A single glycine lay between two leucines on one strand of our target, a DUF3858 domain-containing protein from Flavobacterium. Around that strand were a helical face and loops bearing charged residues, and the binder was an antibody Fv.

The target sequence: MLFFLNEKNPFKQEKREYPVDFGFPFAKRYAITITLPDNFEVENLPKSLGLIMEDNLGVFKFDVAVVDKKIQLSMIHQINEAIFPVDKYEMLKEYYKTMIAKQTEKIVLKRI

The starting design: VH: EVQLLESGGGLVQPGGSLRLTCATSGFYKFSRNMSWVRQAPGKGLEWVSSYDEVESSPYYADSVKGRFTISRDNSKSTLSLHMNSLRAEDSALYFCAKQDWDASTGAWRTSWGQGTLVTVSS VL: DIQMTQSPSTLSASVGDRVTITCRASQSIDDELAWYQQKPGKAPKLLIYTASNLESGVPSRFSGSGSGTEFTLTISSLQPDDFATYYCQHDGSLPWTFGQGTKVEIK

Every structure and binding outcome here was computed, and nothing was measured. H: and L: mark heavy and light chain residues, numbered sequentially along each chain, while unprefixed residues belong to the target. Each candidate was made from the best design so far, the template, and compared with it.

The first candidate carried H:Tyr28 to Ser and H:Glu55 to Leu. The tyrosine, in CDR-H1, had rested against Glu54, and the glutamate, in CDR-H2, had formed a salt bridge with Lys61. The model judged it far less likely to bind and could not place it reliably. Losing the ring or the charge might have been responsible.

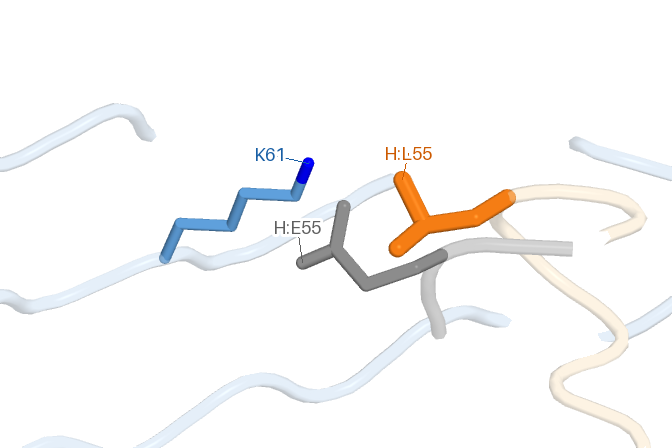
H:Glu55 to Leu near Lys61, overlaid on the earlier pose, with the old side chain gray, the new one orange and target residues blue. Only one of the repeated predictions is pictured each time, with dashes for its possible hydrogen bonds; only those that persist from model to model count as bonds in the text.

Next came H:Phe30 to Val and H:Trp108 to Thr. The phenylalanine had reached from Leu51, Ile52 and Met53 on the strand to Met91, Glu94 and Tyr95 on the helix; the CDR-H3 tryptophan had covered Leu49 and Leu51. Binding became far less likely, by the model, and no dependable pose emerged. Two short side chains probably left too much greasy surface uncovered.

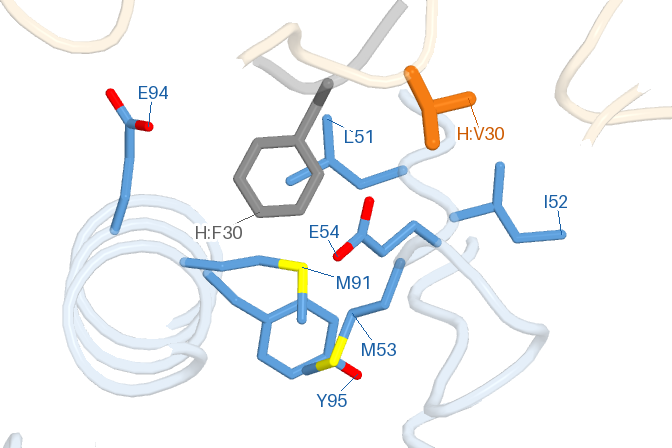
H:Phe30 to Val, overlaid on the earlier pose, among Leu51, Ile52, Met53, Met91, Glu94 and Tyr95.

Then we had H:Gly106 to Gln and L:Glu32 to Asp. The glycine had made no lasting contact, and the CDR-L1 glutamate had only grazed Lys47. This candidate was far more likely to bind, by the model, and became the template. The glutamine hydrogen-bonded to Thr98 and lay against it and Ala101, while the aspartate formed a salt bridge with Lys47. Either addition could have helped, even though the bridges from H:Glu55 and L:Asp30 lapsed.

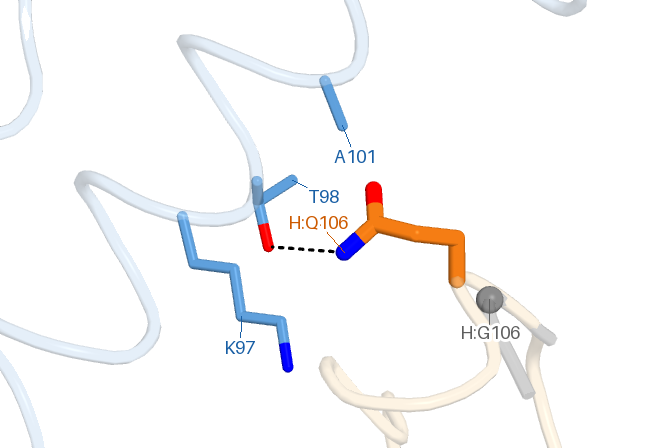
H:Gly106 to Gln beside Lys97, Thr98 and Ala101.

The fourth candidate combined H:Val54 to Tyr with H:Trp101 to Asp. The valine had sat against Gly50, and the tryptophan had covered Leu49, Leu51 and Thr98, hydrogen-bonding to the threonine. The predicted chance of binding fell steeply, leaving no trustworthy pose. A charge against leucines would be costly, and tyrosine may have crowded the strand.

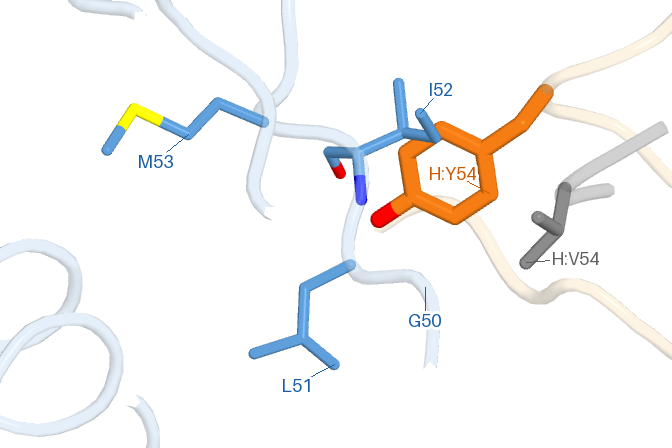
H:Val54 to Tyr, overlaid on the earlier pose, near Gly50, Leu51, Ile52 and Met53.

H:Trp101 to Leu changed that same tryptophan, together with H:Lys29 to Ala, where the lysine had leaned on Met91. The model found this pair far less likely to bind and settled on no clear arrangement. Greasiness alone may not have replaced a broad ring, though the missing lysine could also have mattered.

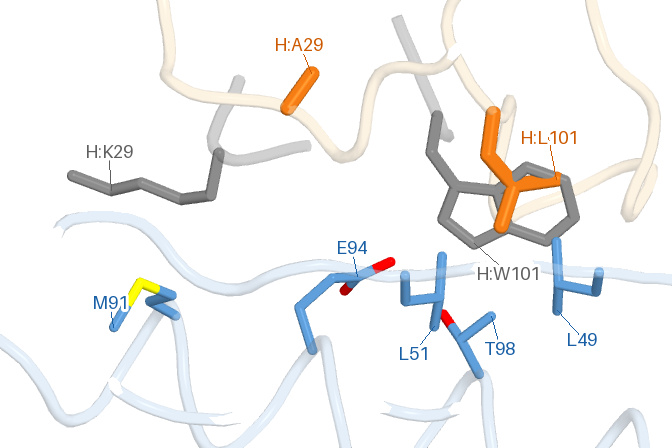
H:Trp101 to Leu and H:Lys29 to Ala with Leu49, Leu51, Met91, Glu94 and Thr98.

H:Val54 to Ile and L:Asp32 to Val altered the contact with Gly50 and a salt bridge to Lys47. The result was less likely to bind, by the model. Isoleucine only brushed Gly50 and Ile52, valine hardly reached Lys47, and H:Gln106 lost its hydrogen bond to Thr98, although the neighboring loop residues found Lys97. Perhaps the extra carbon fitted poorly against the strand.

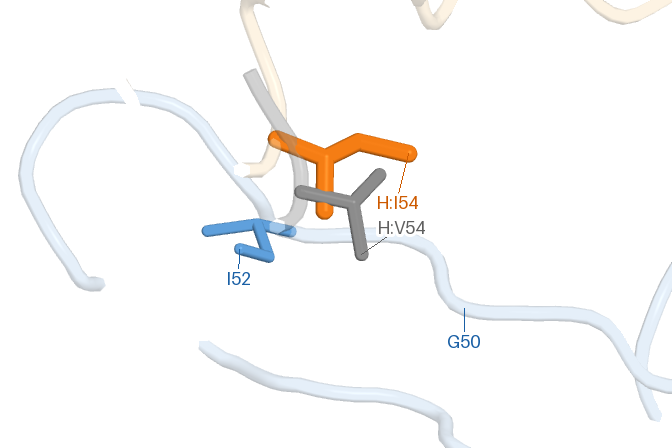
H:Val54 to Ile beside Gly50 and Ile52.

In the seventh candidate, H:Ser56 to Arg and H:Asp100 to Leu replaced residues that had no steady hold on the target. The model rated it more likely to bind, and it became the template. The arginine just skimmed Asn56, and the leucine made no lasting contact. Elsewhere, however, backbone hydrogen bonds appeared from H:Lys29 to Glu54 and from H:Ser31 to Ile52. The benefit was plausibly indirect, with CDR-H1 settling along the strand's edge.

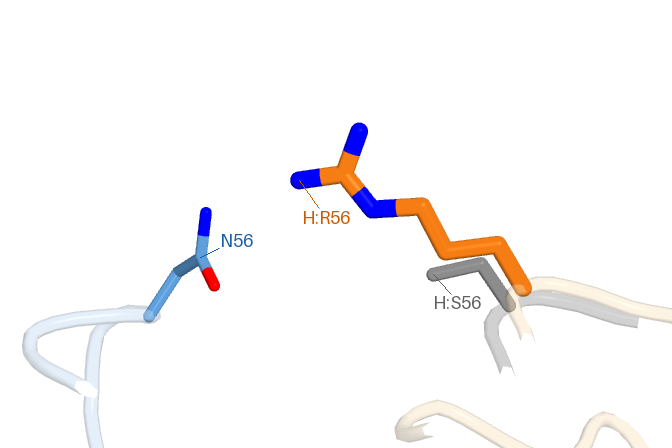
H:Ser56 to Arg near Asn56, with the old binder overlaid on the new pose.

H:Ser31 to Gly and H:Trp101 to Tyr followed. The serine had supplied the backbone bond to Ile52, and the tryptophan still covered Leu49, Leu51 and Thr98. The predicted likelihood of binding hardly moved, so the template stayed. Glycine kept the bond, which needed no side chain, and tyrosine kept both leucines while giving up Thr98. Another aromatic ring apparently sufficed.

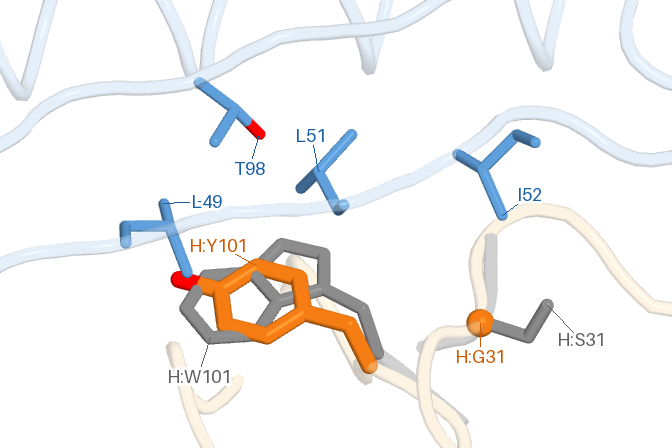
H:Trp101 to Tyr and H:Ser31 to Gly with Leu49, Leu51, Ile52 and Thr98.

Then came H:Val54 to Pro and H:Arg56 to Glu. By now the valine touched Gly50, Leu51 and Lys61, while the arginine skimmed Asn56. By the model, binding was less likely. Proline kept those neighbors and added Ile52, but glutamate held nothing, and contacts from H:Arg32, H:Trp101 and H:Ala103 slipped. Proline's rigidity or the reversed charge may have shifted the loops.

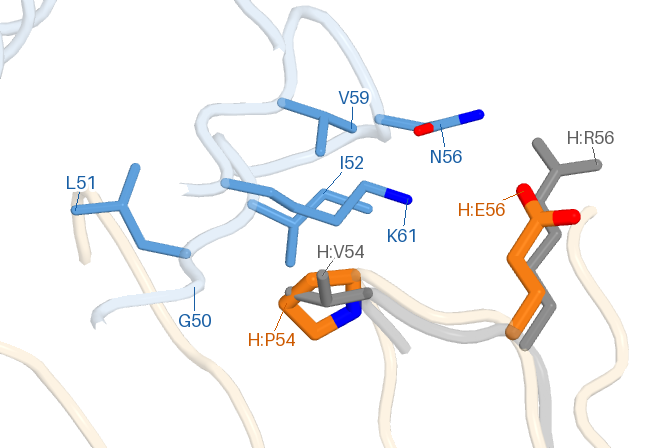
H:Val54 to Pro and H:Arg56 to Glu with Gly50, Leu51, Ile52, Asn56, Val59 and Lys61.

H:Trp101 to Ile was paired with H:Ala103 to Ser, changing the ring over the leucines and Thr98 and a methyl against Glu94. This candidate, too, came out less likely to bind in the model. Isoleucine kept only Leu51, and H:Trp108 came away from the strand. Serine hydrogen-bonded to Glu94 and Thr98, but polar gains seemingly could not repay the lost aromatic packing.

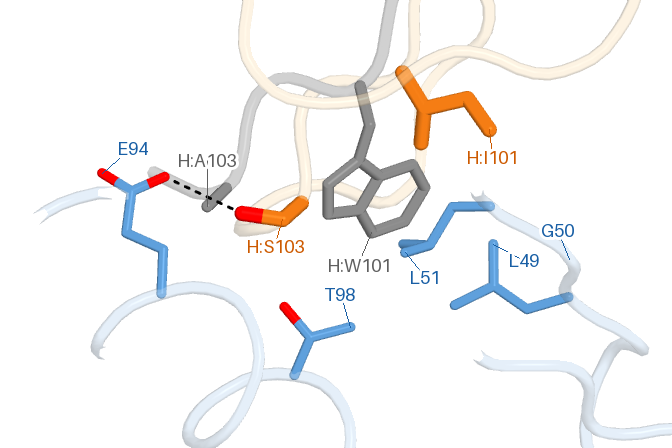
H:Trp101 to Ile and H:Ala103 to Ser with Leu49, Gly50, Leu51, Glu94 and Thr98.

The eleventh candidate carried H:Glu55 to Tyr and L:Asp32 to Gln. In this template the glutamate again bridged to Lys61, close to the like charge of Asp63, and the aspartate bridged to Lys47. The model saw binding as about equally likely, and the template stood. Tyrosine lay against Lys61 and hydrogen-bonded to Asp63, while glutamine scarcely met Lys47. Relief from repulsion may have offset the lost bridges.

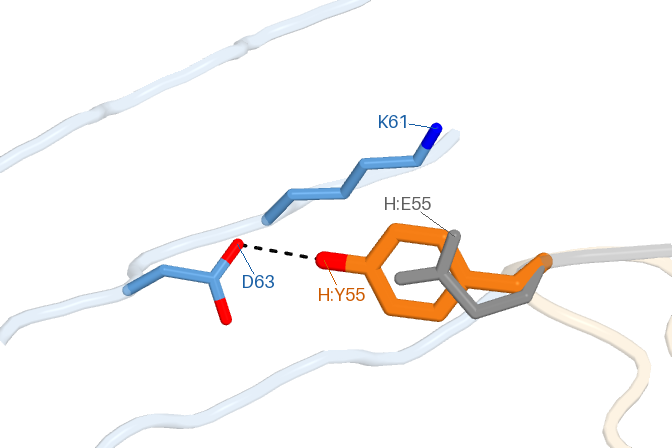
H:Glu55 to Tyr beside Lys61 and Asp63.

H:Ser31 to Val and H:Glu53 to Gln both concerned Ile52, which the serine had bonded through its backbone and the glutamate had pressed against. The modelled chance of binding dropped. Valine lost the bond, glutamine kept only a faint touch, and the backbone bond from H:Lys29 to Glu54 went too. A branched side chain may have pushed CDR-H1 off the strand.

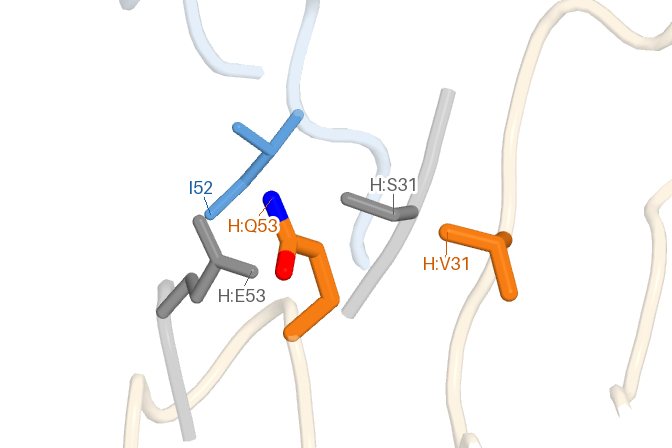
H:Ser31 to Val and H:Glu53 to Gln beside Ile52.

H:Phe30 to Leu came with L:Asp32 to Ile, replacing the ring between strand and helix and the partner of Lys47. The candidate was about as likely to bind as the template, by the model, and was not adopted. Leucine retained Leu51, Met53, Glu94 and Tyr95, while H:Tyr28 picked up Met91, and isoleucine rested on Lys47. Leucine apparently had enough reach here, as valine may not have had.

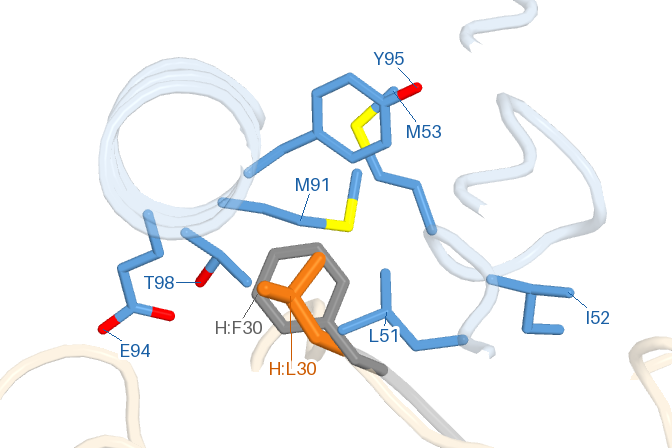
H:Phe30 to Leu among Leu51, Ile52, Met53, Met91, Glu94, Tyr95 and Thr98.

Next were H:Tyr28 to Lys and H:Arg32 to Met. The tyrosine had lain on Glu54, and the arginine had sat against Gly50, hydrogen-bonding to its backbone. The model made binding far less likely. Both replacements only grazed those partners, so lysine formed no salt bridge with Glu54. Methionine's side chain could not donate the hydrogen bond, which probably contributed, as might the missing ring.

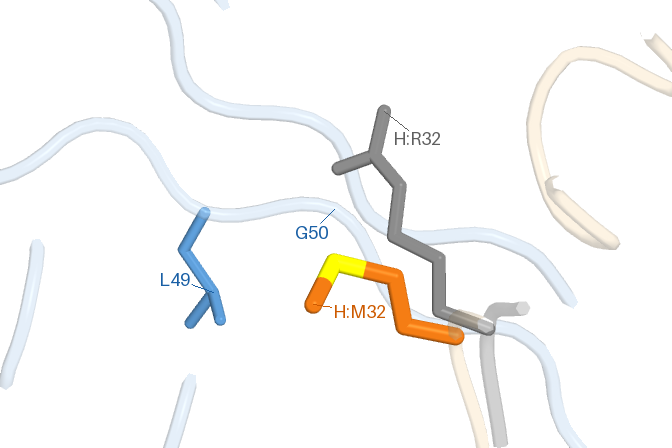
H:Arg32 to Met beside Leu49 and Gly50.

H:Arg32 to Tyr and H:Glu55 to Thr changed that Gly50 contact and the bridge to Lys61. This pair was predicted to be less likely to bind. Tyrosine hardly met Gly50, threonine simply leaned on Lys61, and H:Lys29 lost a salt bridge to Glu94. Since an uncharged residue had been tolerated at H:55, the arginine was the likelier loss.

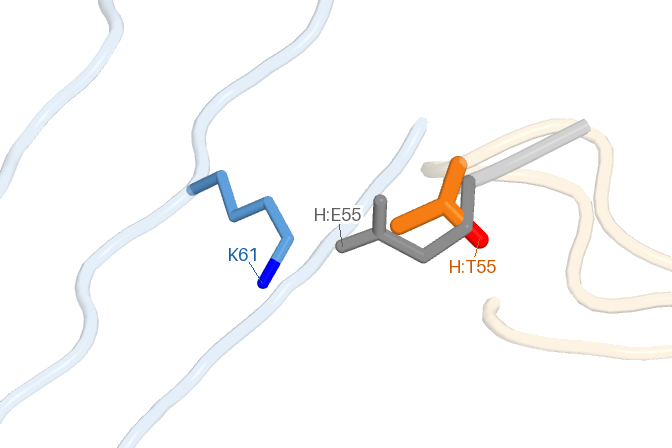
H:Glu55 to Thr beside Lys61.

H:Ser31 to Ala and L:Asp31 to Pro replaced the backbone partner of Ile52 and another aspartate bridging to Lys47. By the model, the likelihood of binding was essentially unchanged, and the template remained. Alanine preserved the backbone bond, whereas proline barely reached Lys47. The neighboring L:Asp32 may have been enough for that lysine.

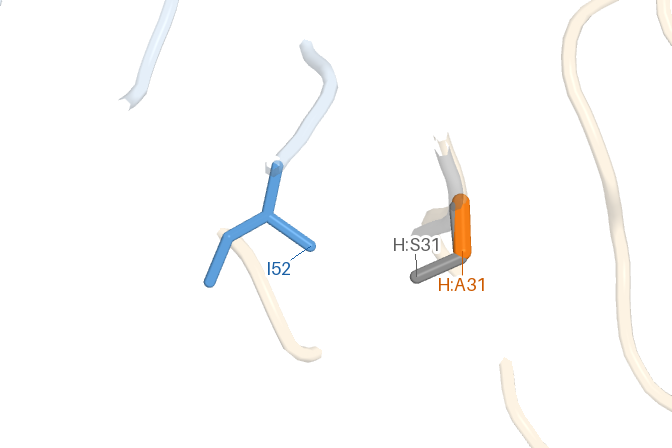
H:Ser31 to Ala beside Ile52.

The best design overall was therefore the seventh candidate, carrying H:Ser56 to Arg, H:Asp100 to Leu, H:Gly106 to Gln and L:Glu32 to Asp. The model placed it confidently and found it far more likely to bind than the start.

Its sequence: VH: EVQLLESGGGLVQPGGSLRLTCATSGFYKFSRNMSWVRQAPGKGLEWVSSYDEVERSPYYADSVKGRFTISRDNSKSTLSLHMNSLRAEDSALYFCAKQLWDASTQAWRTSWGQGTLVTVSS VL: DIQMTQSPSTLSASVGDRVTITCRASQSIDDDLAWYQQKPGKAPKLLIYTASNLESGVPSRFSGSGSGTEFTLTISSLQPDDFATYYCQHDGSLPWTFGQGTKVEIK

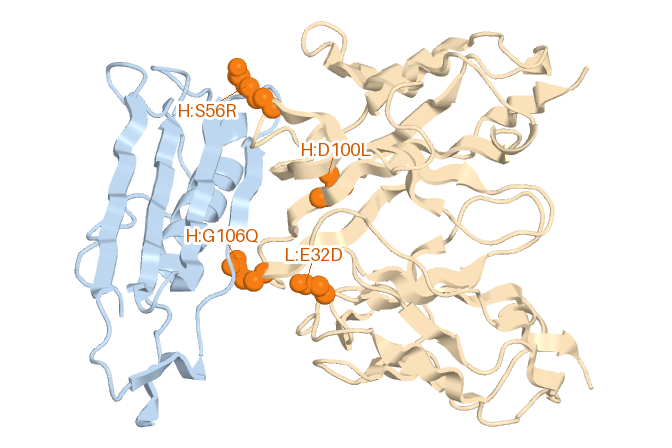
The whole final complex, with the target pale blue, the binder pale orange and side chains that differ from the start as orange spheres.

So what did this target want? Substitutions came in pairs, which made each lesson an inference. The predictions favored aromatic cover for Leu49 and Leu51, with tryptophan or tyrosine at H:101 and tryptophan kept at H:108, and phenylalanine or leucine at H:30 between strand and helix. Along the strand they favored backbone hydrogen bonds from H:29 and H:31, with serine, alanine or glycine at H:31, and arginine at H:32 and valine at H:54 against Gly50. Tyrosine at H:28 was worth keeping, as were the four adopted substitutions, although their contacts only partly explained the gains.

The salt bridges to Lys47 and Lys61 were more negotiable, with H:55 accepting tyrosine. What the predictions argued against was an aliphatic or acidic residue at H:101, short side chains at H:30 and H:108, branching at H:31, added bulk or proline at H:54, and giving up the arginine that held the glycine's backbone.